The target is a bacterial 4-hydroxybenzoate decarboxylase.

Target sequence: MSDLPTTCARCDSTGTIRVLTTSPVPGAWTMYACSTCTYSWRSTEAAYVSDPATYPAAFKVDPAAIAEMPVVPTVPPRRA

Starting binder sequence: PSFSRLELLFGAHGMVIHLAIGYPDDPEVQEFVARADRAEAMSNDELIDLMRDMVRVFDFSSVKSENGINRKRRRELIHYLQYGN

Structure prediction before any mutation:
């Protein structure tokens, strides 16, 4: 886990990225999360999702506009 | 409603991320993750089918503000996946 991404692809914050979880299949992926904007992505995601330089500008968020505290992403319940 | 390809790709990304966090050991979720790993090779219709399959199993109406497309477009997309074609 020592090779964390430096910059969040969605909000461009630096030093805010943590390992959220890892795949139960060994070596398959690591899940990162940004503590500023709560964006999550896997280590195996394509660059347009994971690389701040190619992330679509239209989907970027300004970290100064975010009022919410960091939260664990919502888990959708399974339908009955 | 029309959704751009980027909106569909990011819609599928967001849904898969929420499922992978919540149910990493679930074989059905692992299959959704594997399908989503191939999203860039999918047509828009295939992306819609993937997301519709996820919505049939999981209730994404509870997802509030994380990952993927903006809040308004996410609500519109989920409504379309549940009720439109």
């Amino acid at each position: 886990m020592s090779d964390l991404p430096t910059t969040c692809a969605r909000c461009d914050s630096t030093g805010t990225i943590r390992v959220l979880t890892t795949s139960p299949v060994p070596g398959a992926w690591t899940m990162y999360a940004c503590s500023t904007c709560t964006y999550s992505w896997r280590s195996t995601e394509a660059a347009y999702v994971s690389d701040p330089a190619t992330y679509p500008a239209a989907f970027k968020v300004d970290p100064a506009a975010i009022a919410e505290m960091p939260v664990v992403p919502t888990v959708p319940p399974r339908r009955a | 409603p029309s959704f751009s390809r980027l909106e569909l790709l990011f819609g599928a990304h967001g849904m898969v991320i929420h499922l992978a966090i919540g149910y990493p050991d679930d074989p059905e979720v692992q299959e959704f993750v594997a399908r989503a790993d191939r999203a860039e090779a999918m047509s828009n219709d295939e992306l819609i089918d993937l997301m519709r399959d996820m919505v049939r199993v999981f209730d994404f109406s509870s997802v509030k503000s994380e990952n993927g497309i903006n809040r308004k477009r996410r609500r519109e997309l989920i409504h379309y996946l549940q009720y439109g074609n």

All structures and binding outcomes here are computed predictions, untested by experiment.

## Variant 1: position 13

H to V at position 13, in the binder's first helix, was predicted to leave binding about the same. Histidine had hydrogen-bonded to the backbone of target S40 and packed against W41 and V49. Valine kept only the V49 contact, suggesting that the hydrogen bond was dispensable. H13 stayed.

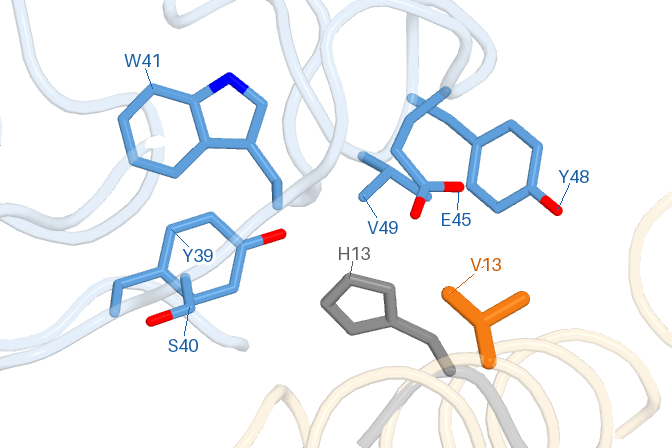
H to V at position 13, with the old side chain gray, the new one orange, and target residues including S40, W41 and V49 blue. In every panel, a dashed line is a polar contact in that particular model; the description keeps to bonds found in a majority of the models.

## Variant 2: position 30

Q to S at position 30, in helix 2, was expected neither to help nor to hurt. Glutamine only grazed target P24 and serine made no lasting contact, so little was at stake. The working design kept Q30.

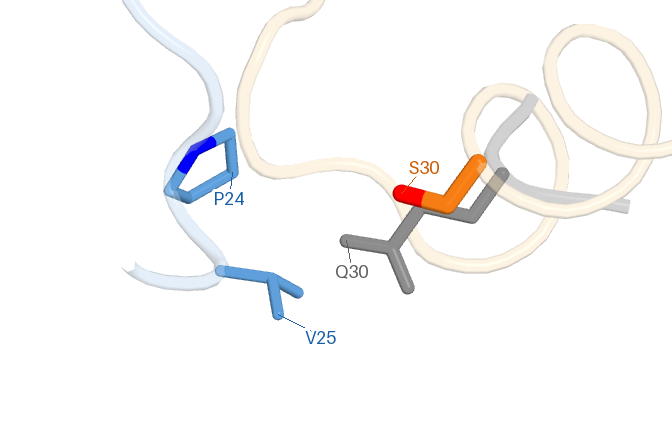
Q to S at position 30, with target P24 and V25.

## Variant 3: position 67

N to S at position 67 made little difference to predicted binding and was set aside. This loop asparagine had rested against target strand residues Y39 and S40, hydrogen-bonding to the S40 backbone. The shorter serine merely brushed target R10 and Y39, so this bond also appeared dispensable.

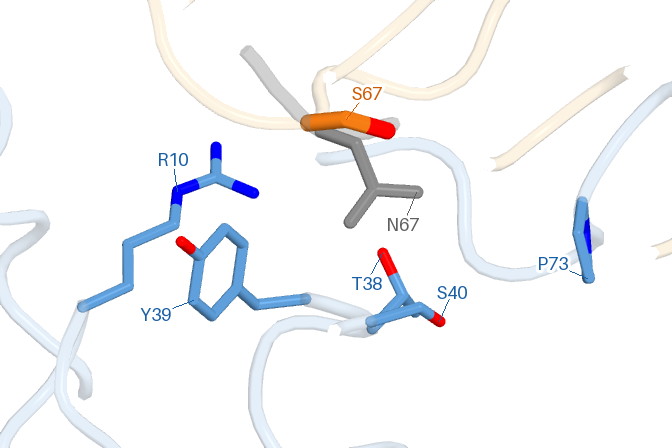
N to S at position 67, with target R10, Y39 and S40.

## Variant 4: position 37

D to K at position 37, in helix 2, was predicted to diminish binding. Aspartate had formed a salt bridge with target R42, whereas lysine only skimmed A28, R42 and T44. Replacing an attractive pair with two positive charges probably caused the loss, and D37 was retained.

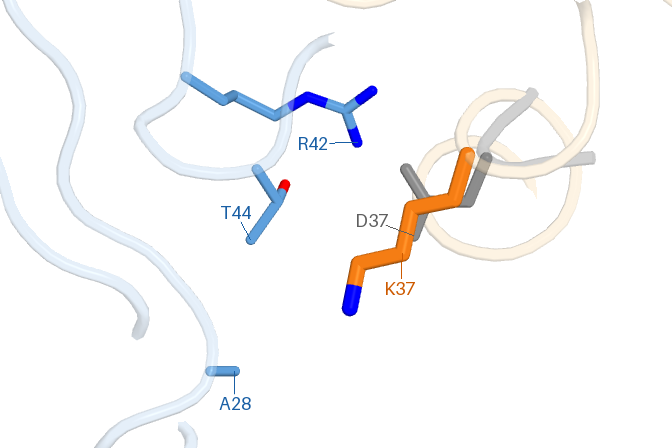
D to K at position 37, with target A28, R42 and T44.

## Variant 5: position 13

With H to F at position 13, the binder was predicted to bind far worse, and the mutation was rejected. The variant could not be placed reliably on the target, leaving its contacts unknown. Since the smaller valine was tolerated, phenylalanine may have been too bulky for the space beside target S40, W41 and V49.

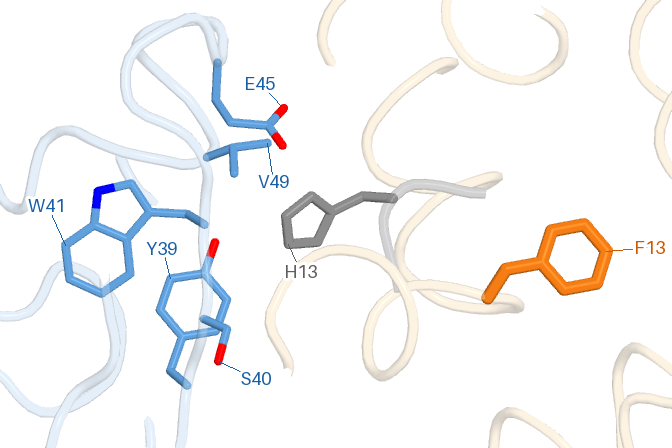
H to F at position 13, overlaid on the working design's pose, with target S40, W41 and V49.

## Variant 6: position 40

E to R at position 40, in helix 2, left predicted binding level and was not adopted. Both side chains lay against target Y48, and arginine also reached A46. Unlike binder D37, this glutamate had no salt bridge to lose, which may explain why charge reversal was tolerated.

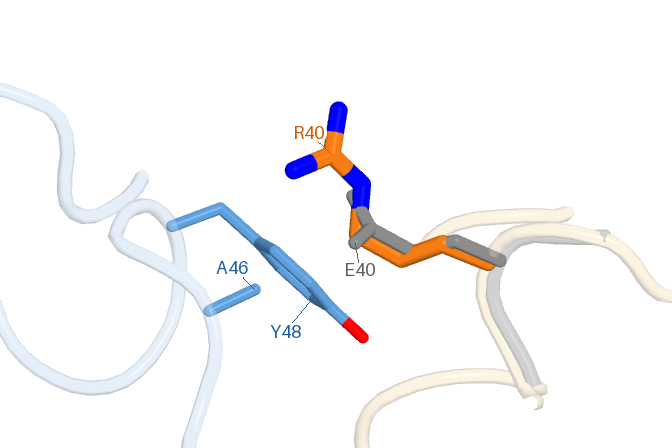
E to R at position 40, with target A46 and Y48.

## Variant 7: position 57

No real change in binding was expected from V to Y at position 57, in helix 3. Tyrosine gave up valine's packing against target R78 but preserved the hydrogen bond to R79, which joins the two backbones and uses no side-chain atoms. V57 remained.

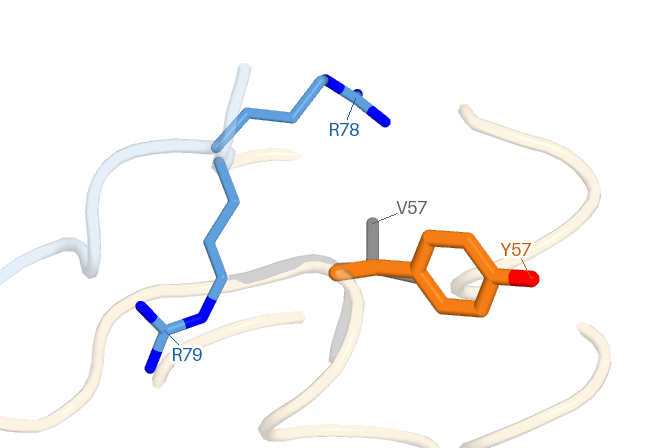
V to Y at position 57, with target R78 and R79.

## Variant 8: position 70

N to P at position 70 was predicted to boost binding. The loop asparagine had no stable target contact, while proline packed against target F59. Its nonpolar ring suits an aromatic partner and may also have stiffened the loop.

Elsewhere, binder H13 gained a hydrogen bond to target Y39, binder K64 and R71 met target V72 and P70 respectively, and binder I21 lost target P73. This variant became the working design.

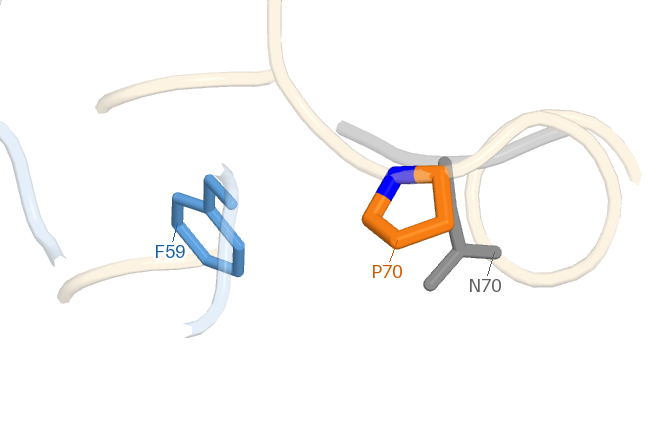
N to P at position 70, with target F59.

## Variant 9: position 6

L to E at position 6, in helix 1, was predicted to be neutral and was not carried forward. Like leucine, glutamate packed against target P56 and F59, presumably through its methylene groups. The contacts just gained by binder H13, K64 and R71 disappeared as others returned, hinting that they were not essential to the proline's benefit.

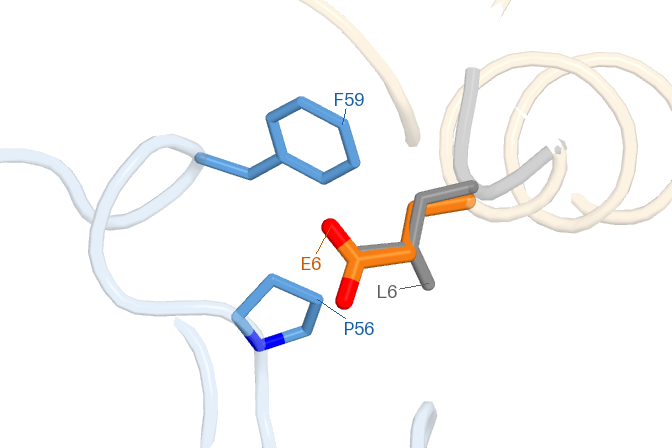
L to E at position 6, with target P56 and F59.

## Variant 10: position 67

Predicted binding held steady with N to Q at position 67. The longer amide kept asparagine's contacts, added a hydrogen bond to the backbone of target T38 and reached P73, while binder I17 lost touch with target R42. Neither trimming nor extending this side chain had mattered much, and N67 stayed.

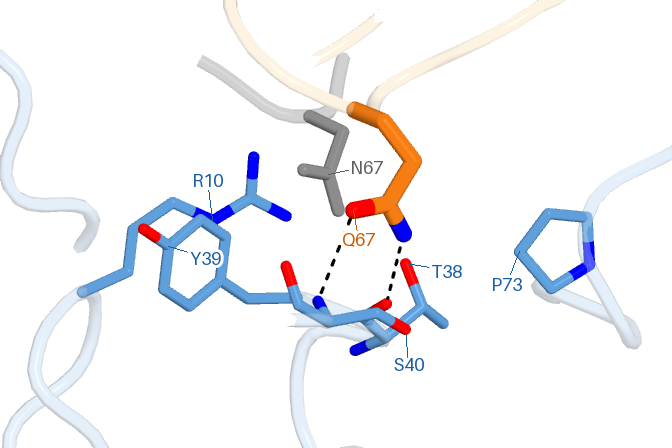
N to Q at position 67, with target T38, Y39, S40 and P73.

## Variant 11: positions 17, 56, 71 and 82

This variant combined I to D at position 17, R to K at position 56, R to H at position 71 and Q to L at position 82. It was predicted to bind about as well as the working design, and none of the mutations was kept.

In helix 1, isoleucine had covered target M31, S40, W41 and R42. Aspartate kept M31 and R42 and formed a salt bridge with the latter, but sat near the like charge of target E45. Gains and losses may have cancelled, although no mutation was tested alone. Binder positions 56 (helix 3) and 82 (helix 4) still only grazed target R79, and position 71 (helix 4) lost target P70.

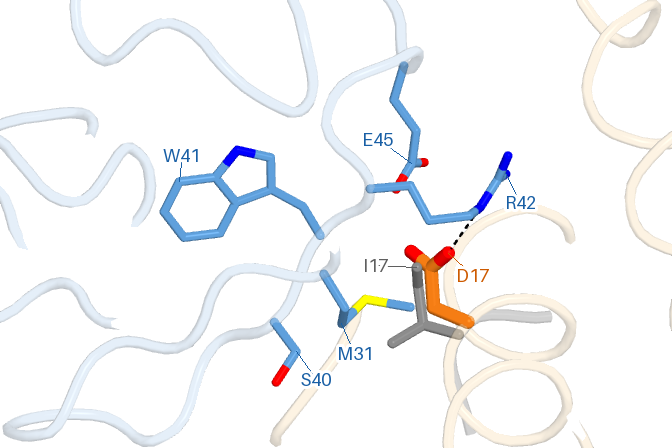
I to D at position 17, with target M31, S40, W41, R42 and E45.

## Variant 12: position 57

V to F at position 57 was expected to have little effect on binding. Like tyrosine, phenylalanine lost the packing against target R78 and maintained the backbone bond to R79. An aromatic ring again offered no evident advantage, so valine was kept.

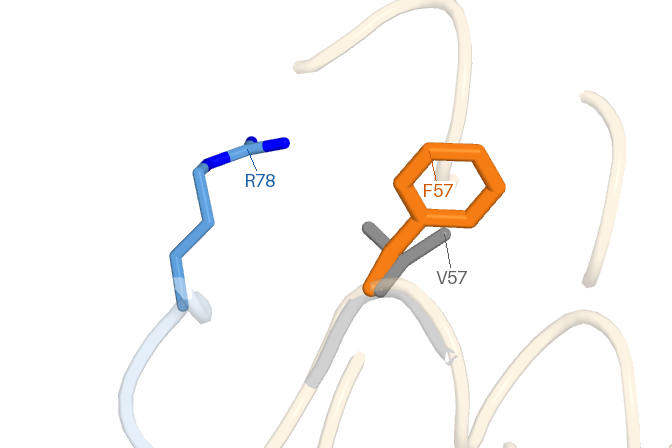
V to F at position 57, with target R78.

## Variant 13: position 57

V to D at position 57 left predicted binding essentially unchanged and was dropped. Aspartate formed no salt bridge with the nearby target R78 or R79, keeping only the backbone bond to R79. That bond survived every substitution here, which probably accounts for the position's tolerance.

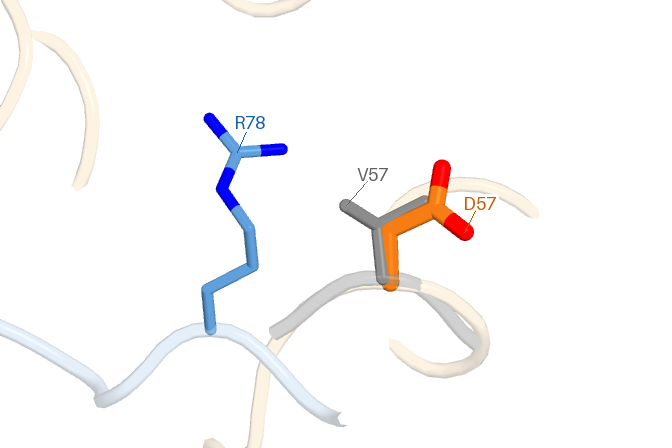
V to D at position 57, with target R78.

## Variant 14: position 60

F to M at position 60 was expected to help, and it entered the working design. Both loop residues packed against target P76, and binder K64 lost its contact with target V72, so the contacts did not explain the gain. Flexible methionine may simply have fitted the proline ring more closely.

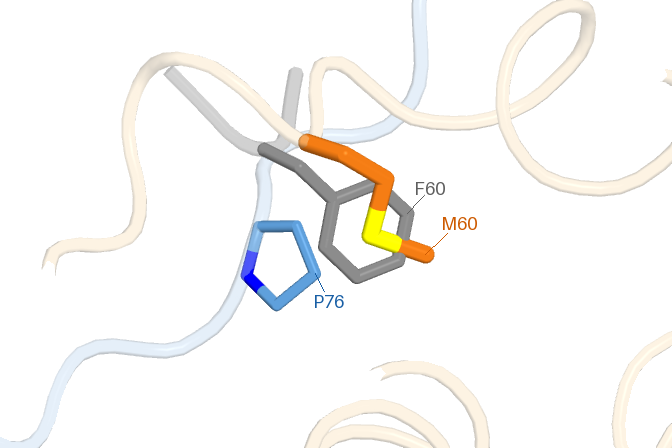
F to M at position 60, with target P76.

## Variant 15: position 70

P to V at position 70 was expected to hurt. Valine failed to hold proline's contact with target F59, the neighboring binder I69 lost F59 too, and binder F58 lost target P76. New contacts from binder N67 did not compensate. Because valine is also nonpolar, proline's shape or backbone constraint seemed to be what mattered, and it was retained.

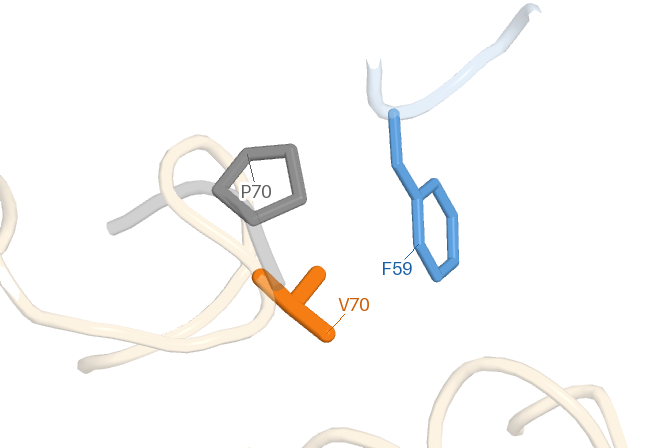
P to V at position 70, with target F59.

## Variant 16: positions 6, 24, 33 and 69

Together, L to E at position 6, P to A at position 24, V to I at position 33 and I to L at position 69 were predicted to boost binding. All four were carried forward.

Binder E6 still packed against target P56 and F59, and loop residue L69 against target F59. Binder A24, also in a loop, kept target P24 and added W29. In helix 2, I33 lightly touched target W29 as well as R42. Better coverage of W29 is a plausible cause, but no single mutation can be credited, and E6 alone had earlier been neutral.

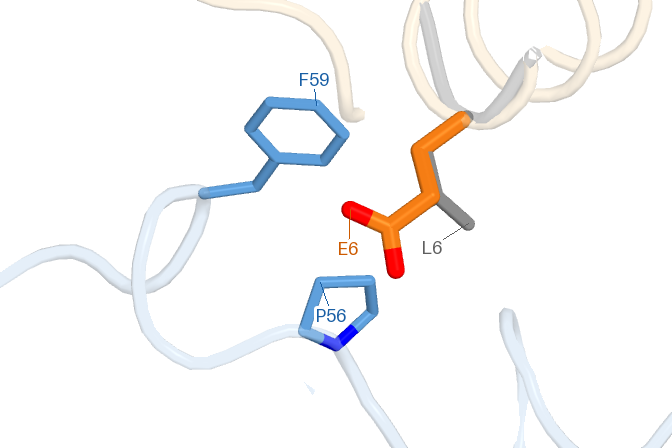
L to E at position 6, with target P56 and F59.

## Variant 17: position 82

Q to A at position 82, in helix 4, had no appreciable effect on predicted binding. Glutamine had only a glancing contact with target R79 and alanine had no steady partner, as befits a peripheral position. Q82 stayed.

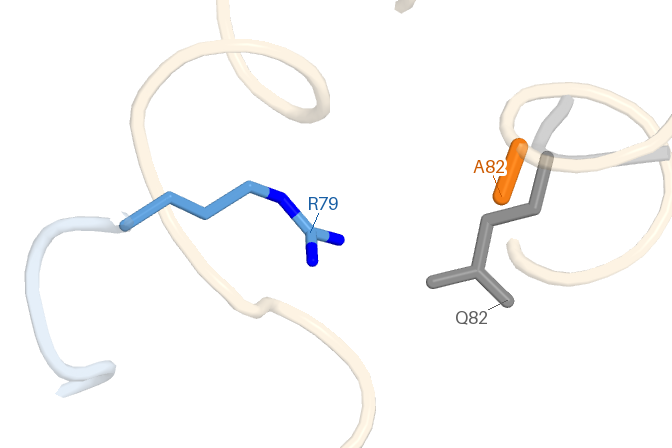
Q to A at position 82, with target R79.

## The final design and the target's preferences

Variant 16 was the best overall, with a confidently modelled interface, and was predicted to bind far better than the start. It differed from the starting binder in carrying E6, A24, I33, M60, L69 and P70.

Final binder sequence: PSFSREELLFGAHGMVIHLAIGYADDPEVQEFIARADRAEAMSNDELIDLMRDMVRVFDMSSVKSENGLPRKRRRELIHYLQYGN

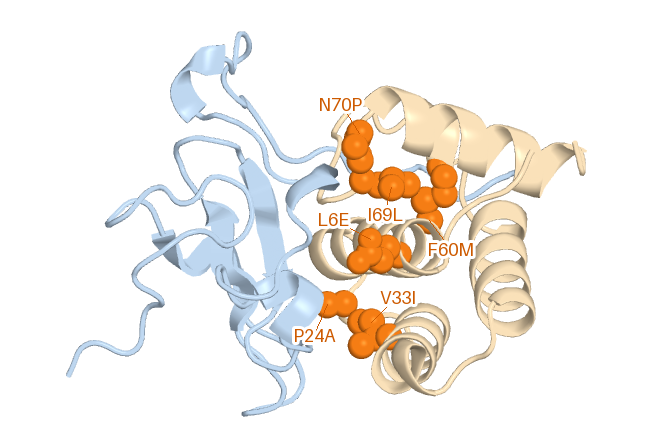
The final complex, with the target pale blue, the binder pale orange and side chains that differ from the start as orange spheres.

The predictions favored a largely nonpolar face on binder helix 1. There, F10 lay against target Y48, V49, Y55, P56 and F59, while binder I17, A20 and I21 covered the region around target W29 and M31. The target's P76 to R79 stretch was held by backbone hydrogen bonds from binder V55, V57 and D59, and by salt bridges from binder D26 and E28 to target R78. Most of these positions were never varied, so their importance is inferred from the structure.

Among the tested binder positions, the predictions favored an acidic residue at 37 facing target R42, proline at 70 against target F59, and methionine at 60 against target P76, along with E6, A24, I33 and L69 as a set. Positions 30, 40, 57, 67 and 82 accepted the substitutions tried without benefit. The changes to avoid for predicted binding were a bulky phenyl ring at 13, where histidine or valine sufficed, a positive charge at 37, and loss of the proline at 70.